Biochemist: The target is transcription and mRNA export factor ENY2, from Pyroglyphidae.

Target sequence: MNITNIEDEESKFRRDAHRYLIESGERDRLVQILNDKLKTCEWHHNVSICCRELLSEIGVDNINFDSLVEHITPKAKDMVPNDVKSEMVNIIQTTLEKKFNVR

Starting minibinder: MSLKKKLKKKIKKAKKALKKFKKKAKKKGGKISDEALEELIEALLEVLSLAVAILTMADALQELGLKDAKEEEKEFFNEIIEDMKEEVKDIIKN

Backbone model:
Amino acid sequence: MNITNIEDEESKFRRDAHRYLIESGERDRLVQILNDKLKTCEWHHNVSICCRELLSEIGVDNINFDSLVEHITPKAKDMVPNDVKSEMVNIIQTTLEKKFNVR
Amino acid sequence: MSLKKKLKKKIKKAKKALKKFKKKAKKKGGKISDEALEELIEALLEVLSLAVAILTMADALQELGLKDAKEEEKEFFNEIIEDMKEEVKDIIKN
């Protein structure tokens, strides 16, 4: 094994880890956990206000669903609390450590 | 039920709520119905929470060093959105 194989092994682990999350159903489960957290914290209330303000600005006759979602989604993503983001990183890390680490 | 099917179901419900919201506004001469607005907001929040969860998961994967995973998850999300745009075209034909 030469030095170039070290980076290939890390790349292989990264692909194996993501593939594992998808094929095992863990990706779907982890996304659902995050979805539930968003619905039960200040994010839900704050995005609701954002939606009301945007709908008021656009006017009923000009609303297009795809444009509405496209405008709100990045704003709503920026509203995710940092502690929620950190918790999700920890949960994902723990999930991967259980599968790929011997402990 | 898969994430794709869950998000599509929520999008369909939100599109129905938007159609109802617009229909009631027409009956009131452009005046907003509070009930239809609340129903629309609830349906939009269901779409947005799941969509944002998918995209935030992509960011979390990048933070853990899974760089290619972020772009794959973003592509997954975009495919769902494009599929739903095509379903809207079919609805318009009817």

Structural biologist: All structures and binding effects here are model predictions, so experiments might show something different.

Biochemist: The first candidate is L37F/L50F, in the binder's second helix. How does it fare?

Structural biologist: It ranks level with the starting design, which remains the baseline. F37 rests against the target's R52 and L55, which leucine only grazed. F50 keeps the backbone hydrogen bond to target N35 and extends to V31 and Q32. Elsewhere, some contacts form and others disappear, and the larger rings bring no net benefit.

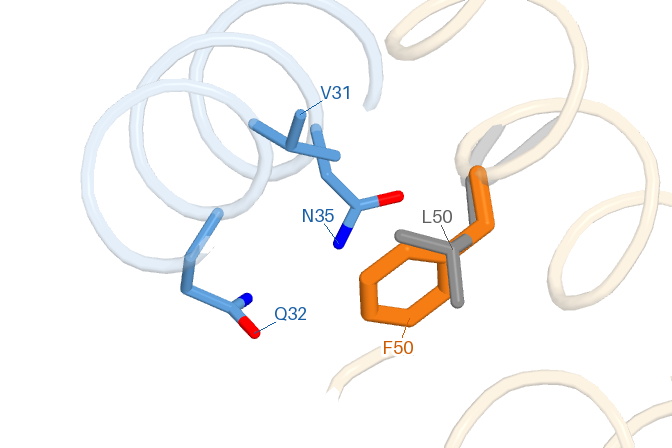
L50F beside target V31, Q32 and N35, with the old side chain gray, the new one orange and target residues blue. These views use one predicted model apiece and draw its polar contacts as dashes; the discussion ignores those that don't recur across predictions.

Biochemist: What about L45N/G65Q?

Structural biologist: The score is essentially unchanged, so the baseline stays. Binder L45 lies against target H44, V47 and S48. Asparagine gives up V47 but hydrogen-bonds to S48 and the H44 backbone, so polar contacts may compensate for lost hydrophobic surface. In a binder loop, Q65 adds packing and a backbone hydrogen bond with target R14.

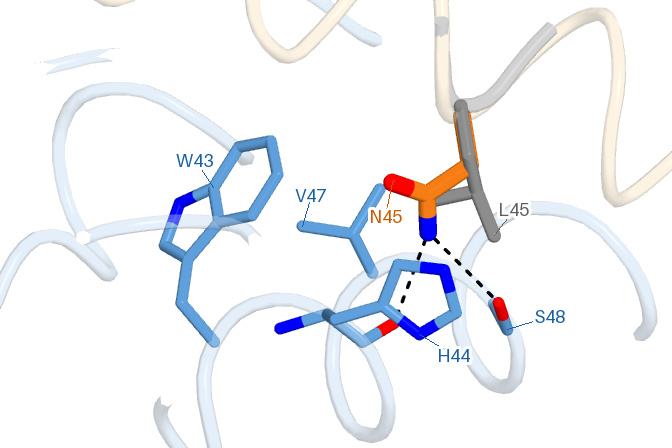
L45N with target W43, H44, V47 and S48.

Biochemist: And L45F/A60E?

Structural biologist: This also ties with the baseline and is set aside. F45 keeps target H44 but exchanges V47 and S48 for K39 and W43. Binder A60 only brushes target V89 and I92, whereas glutamate lies along K85 and V89. Position 45 seems to accept quite different chemistries.

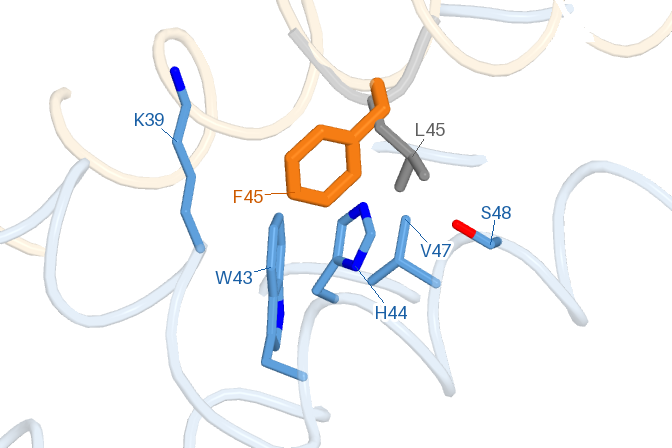
L45F with target K39, W43, H44, V47 and S48.

Biochemist: How does E46K/V52Y compare?

Structural biologist: It is far inferior by the score and is dropped. Binder E46 forms a salt bridge with target K39, and reversing its charge leaves no stable contact. V52 sits among target L38, W43, A76 and K77. Tyrosine hydrogen-bonds to the T73 backbone but loses L38, while binder L48 loses T73. The ring may be too bulky, though the charge reversal could also be responsible.

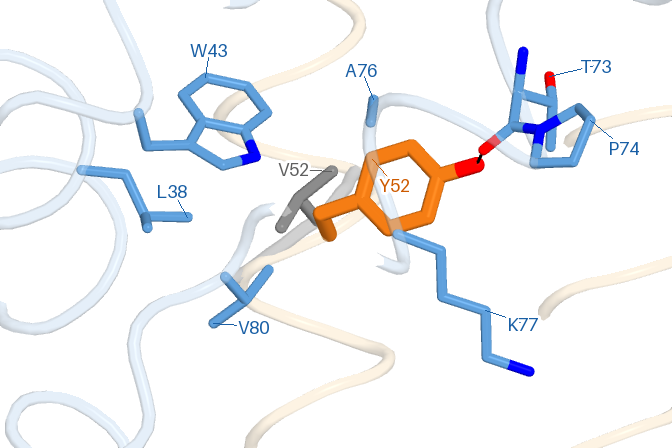
V52Y among target L38, W43, T73, A76 and K77.

Biochemist: What happens with D59Q/E73A?

Structural biologist: The ranking hardly moves, and we keep the baseline. Binder D59 has a salt bridge to target K77, which glutamine replaces with a hydrogen bond, apparently an adequate exchange. Position 73, in the binder's third helix, makes no lasting target contact in this design as either glutamate or alanine.

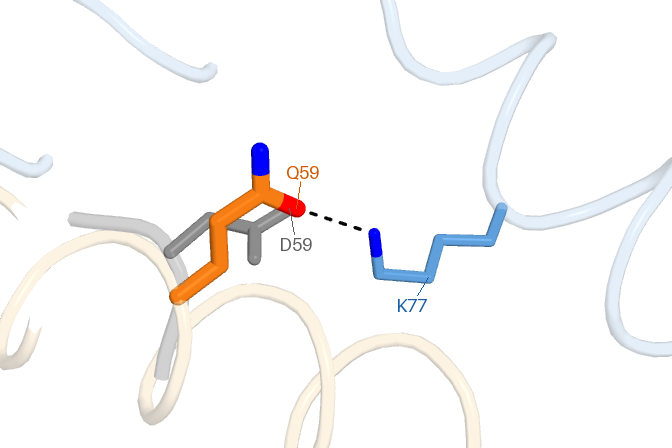
D59Q next to target K77.

Biochemist: Where does S49N/M57F land?

Structural biologist: It ranks higher and becomes the baseline. Binder M57 meets target L30, V31 and I92; phenylalanine retains these and adds R27 and M88, plausibly filling this largely hydrophobic patch better. N49 keeps serine's contacts with target N35 and W43, adding a hydrogen bond to the N35 backbone and packing against K39. The gain comes despite losing binder E46's salt bridge, and either substitution could contribute.

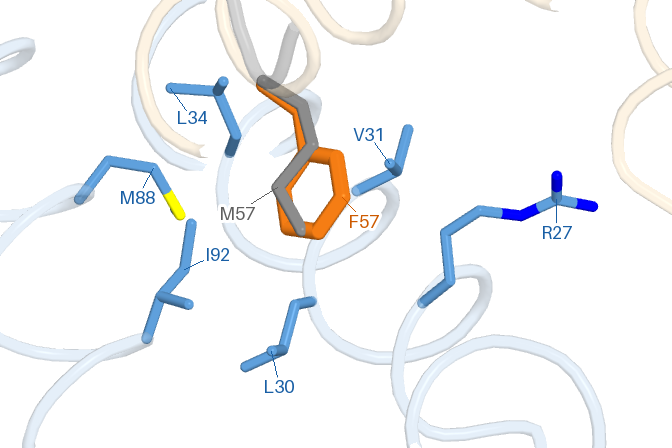
M57F among target R27, L30, V31, M88 and I92.

Biochemist: What does L48Y/A53W do on that background?

Structural biologist: It ranks far lower and is discarded. Binder L48 contacts target I72 and T73, and tyrosine spreads to W43, V47 and A76 as well. A53 nestles against target L34 and N35, while tryptophan leaves N35 for the patch that binder F57 already occupies. Binder L3, K22 and L44 each lose a contact. I infer that the rings crowd the interface, though their effects cannot be separated.

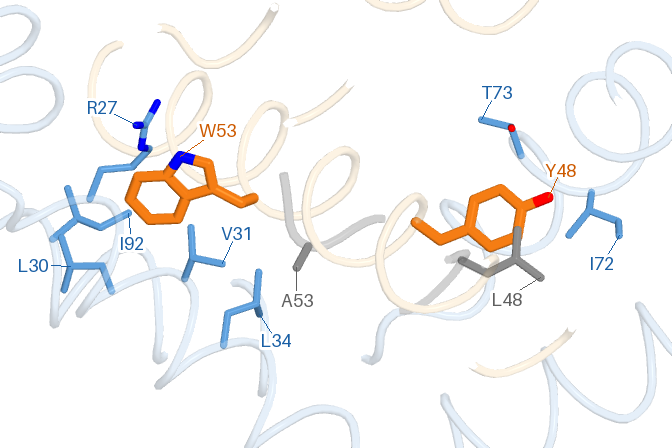
L48Y/A53W with target R27, L30, V31, L34, I72, T73 and I92.

Biochemist: And N49A/F77Y?

Structural biologist: That candidate is superior by the score, so both substitutions enter the baseline. A49 gives up asparagine's hydrogen bonds to target N35 but still touches K39 and W43. Binder E46 regains its salt bridge, and binder L45 and V52 recover target H44 and L38. Alanine favors helices and may let its neighbors settle. Y77, in the third helix, skims target T73 where phenylalanine had no steady contact, so it may contribute too.

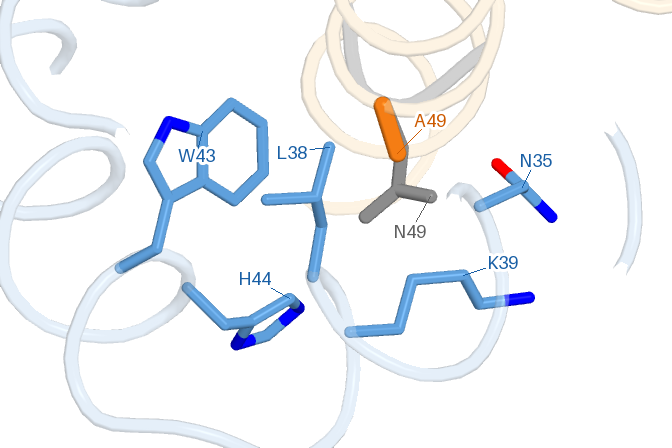
N49A with target N35, L38, K39, W43 and H44.

Biochemist: How about I41V/I54Y?

Structural biologist: It ranks lower, leaving the baseline in place. Binder I41 lies against target C51 and R52, and the shorter valine trades C51 for S48. Y54 hydrogen-bonds to target R27 and leans on V31, which isoleucine scarcely reached. Binder K15 also loses its salt bridge to target D66. These losses may outweigh what tyrosine adds.

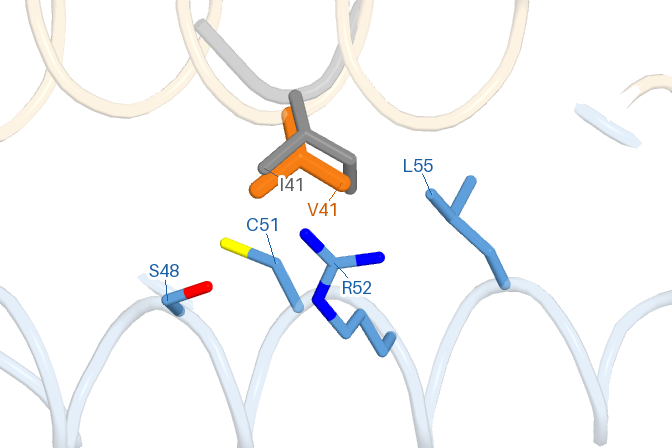
I41V with target S48, C51, R52 and L55.

Biochemist: What comes of D34K/V52A?

Structural biologist: It comes out about even and is not kept. Binder position 34 has no steady target contact with either charge. A52 only grazes the pocket around target L38, W43, A76 and K77 that valine filled, and binder L44 loses target F65. Shrinking position 52 appears to be tolerated.

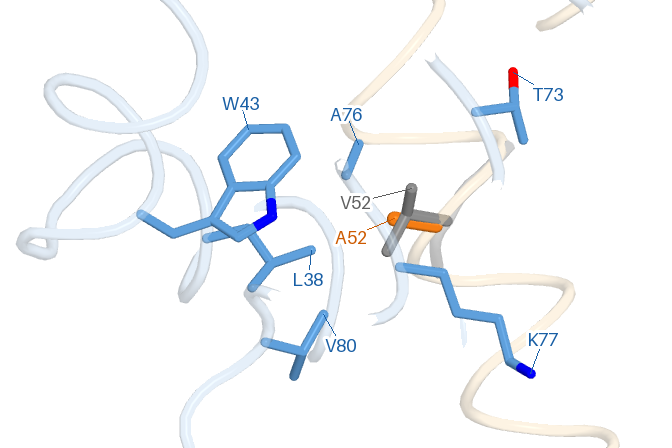
V52A with target L38, W43, A76, K77 and V80.

Biochemist: What is the result for L3K/E73W?

Structural biologist: It falls far below the baseline and is dropped. L3, in the binder's first helix, rests on target D28 and V31; lysine loses both and brings a positive charge near R27. In the present baseline, binder E73 hydrogen-bonds to target H18 and forms a salt bridge with R27. Tryptophan does neither, merely brushing target K77, and binder F76 loses R27 too. Both substitutions plausibly spoil the surroundings of that arginine.

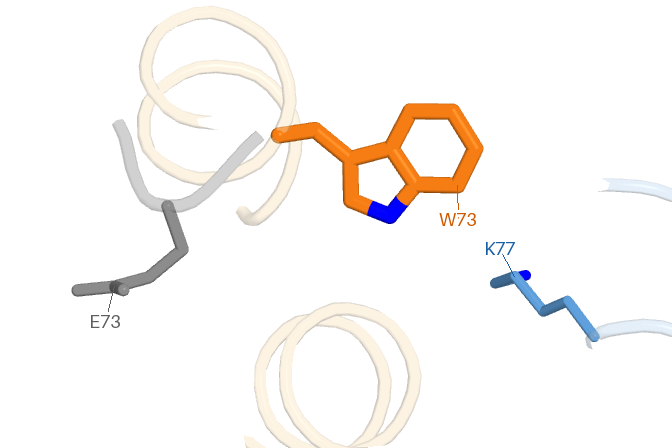
E73W near target K77, with the old binder laid onto the new pose.

Biochemist: And A49S/D59E?

Structural biologist: The score shows no real difference, so the baseline holds. S49 restores a hydrogen bond to target N35 while keeping K39 and W43. The longer E59 preserves the salt bridge to target K77 and also packs against it. Since serine was the original residue, this tie cautions against crediting alanine alone for the earlier gain.

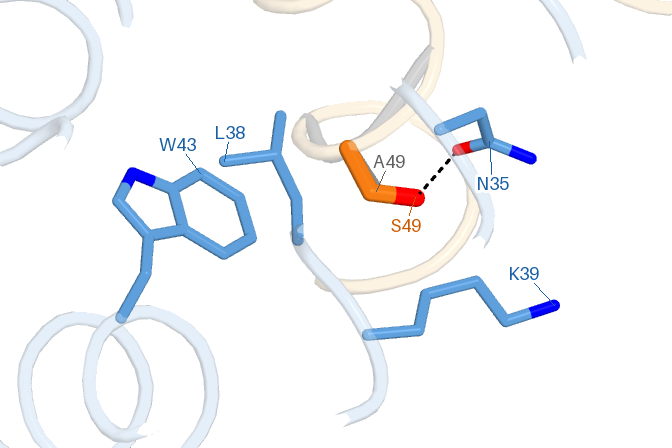
A49S with target N35, L38, K39 and W43.

Biochemist: How does F21L/V52A rank?

Structural biologist: About the same as the baseline, which we retain. F21, in the binder's first helix, covers target V60 and I63, whereas leucine holds only V60. A52 again makes only glancing contact with its pocket. Binder L48 picks up target A76, perhaps compensating, while binder L44 loses target F65.

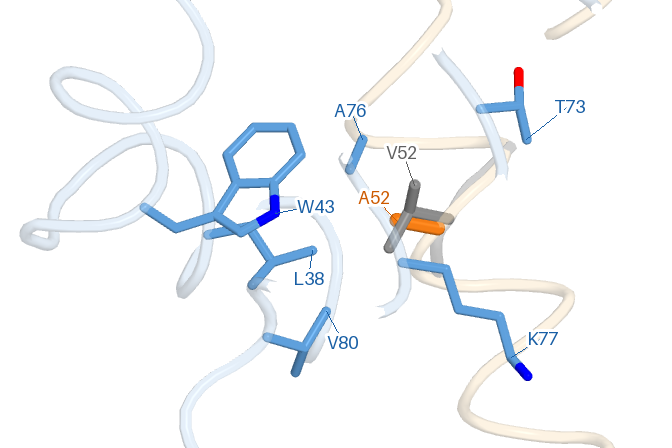
V52A beside target L38, W43, T73, A76 and K77.

Biochemist: What about E73A/K85S?

Structural biologist: It is inferior by the score and is set aside. A73 loses glutamate's bonds to target H18 and R27, and S85 loses lysine's contact with target D66. Binder K15's salt bridge to D66 goes as well. E73A appeared in a neutral candidate earlier, but the glutamate then had no steady partner. Its value may depend on the background, or K85S may account for the decline.

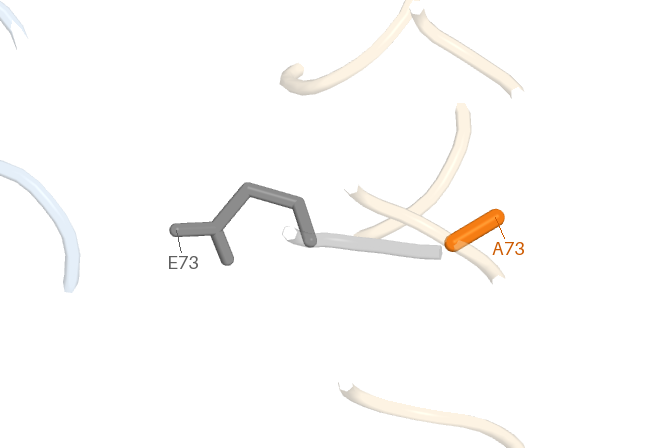
E73A, with the old binder laid onto the new pose and no target residue close enough to draw.

Biochemist: What happens with L3Y/L44I?

Structural biologist: This candidate ranks lower, so nothing carries forward. Y3 keeps target V31 but exchanges D28 for R27. Binder L44 reaches target F65 and L68, while isoleucine, which branches nearer the backbone, reaches only L68. The F65 contact also vanished in candidates that tied, so its loss alone does not explain the result.

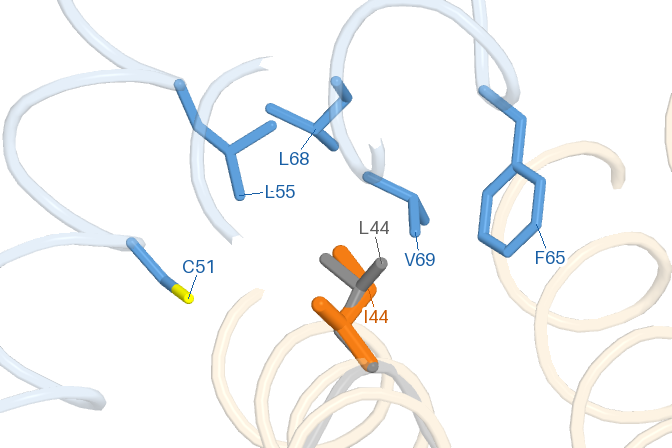
L44I with target C51, L55, F65, L68 and V69.

Biochemist: And D59Q/A60W?

Structural biologist: It is inferior by the score, and the baseline stands. Q59 again swaps the salt bridge to target K77 for a hydrogen bond. Binder A60 touches target V89, while tryptophan spreads over K85, M88, V89 and I92. Neighboring binder L61 and E63 lose I92 and V89, respectively, and the bridge from binder K15 to target D66 breaks. D59Q was tolerated earlier, so I suspect tryptophan's bulk, although the background has changed.

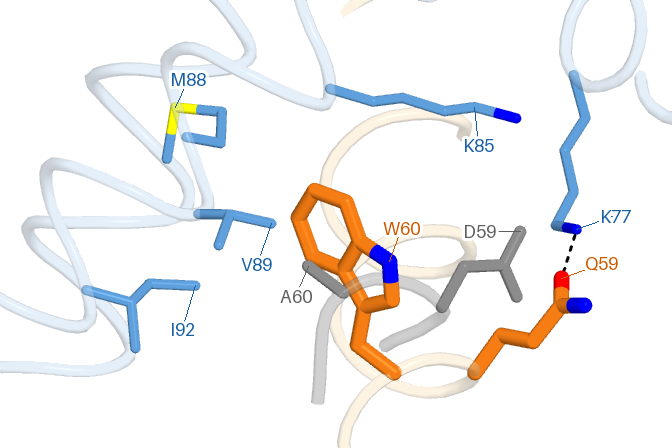
D59Q/A60W with target K77, K85, M88, V89 and I92.

Biochemist: How does L50K/F57Y do?

Structural biologist: It ranks alongside the baseline without replacing it. K50 keeps the backbone hydrogen bond to target N35 and forms another with Q32, while binder K6 loses its own bond to Q32. Y57 meets the same target residues as phenylalanine, R27, L30, V31 and I92, suggesting that either ring fits.

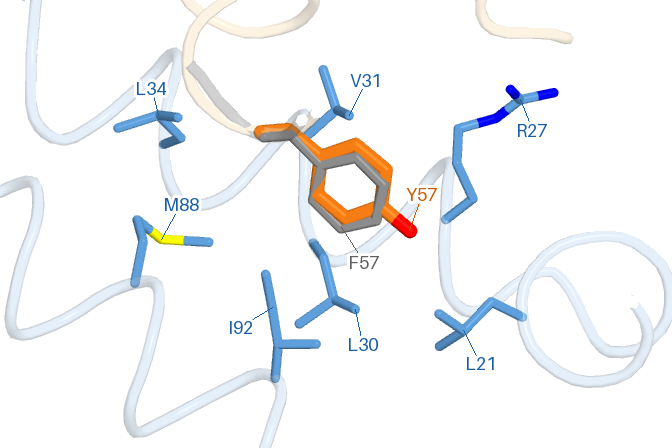
F57Y among target R27, L30, V31, M88 and I92.

Biochemist: Which design is best overall?

Structural biologist: The baseline carrying S49A/M57F/F77Y relative to the start. It ranks higher than the starting design, and its interface is predicted with confidence.

Final sequence: MSLKKKLKKKIKKAKKALKKFKKKAKKKGGKISDEALEELIEALLEVLALAVAILTFADALQELGLKDAKEEEKEFYNEIIEDMKEEVKDIIKN

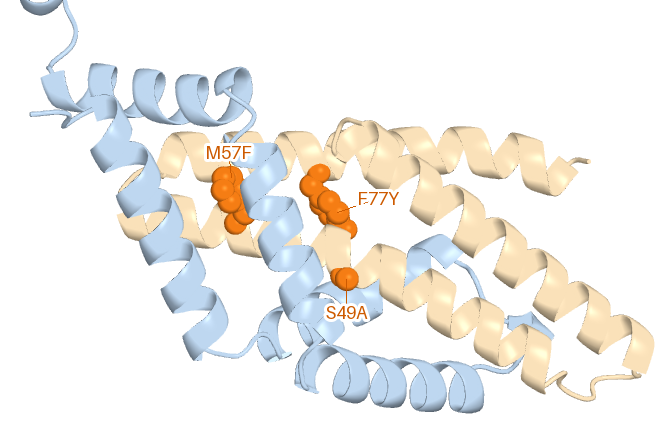
The whole final complex, with the target pale blue, the binder pale orange and side chains that differ from the start as orange spheres.

Biochemist: So what does this target want from a binder?

Structural biologist: The predictions favor a largely hydrophobic second helix running along the target. Binder I41, L44 and L48 cover target C51, F65, L68 and I72, while L61 and L64 meet target I92. Position 57 suits phenylalanine or tyrosine against target L30, V31 and I92. Small residues fit between them: alanine or serine at 49, valine or alanine at 52, and alanine at 53. The first helix adds hydrophobic packing, with L3 on target V31, and I11, L18 and F21 across target V60, I63 and F65.

Around that core, the predictions favor complementary polar groups: binder E46 facing target K39, an acid or glutamine at 59 facing K77, E73 facing H18 and R27, and K15 and K85 near D66. Binder positions 45 and 50 appear permissive.

They argue against large aromatics at binder positions 48, 52, 53 and 60, lysine at 3 or 46, and removing the acid at 73 once it is engaged. Replacing L3, I41 or L44 also accompanied lower ranks. Every substitution came paired with another, so these preferences remain inferences, but extra contacts from a bulkier side chain often came at a neighbor's expense.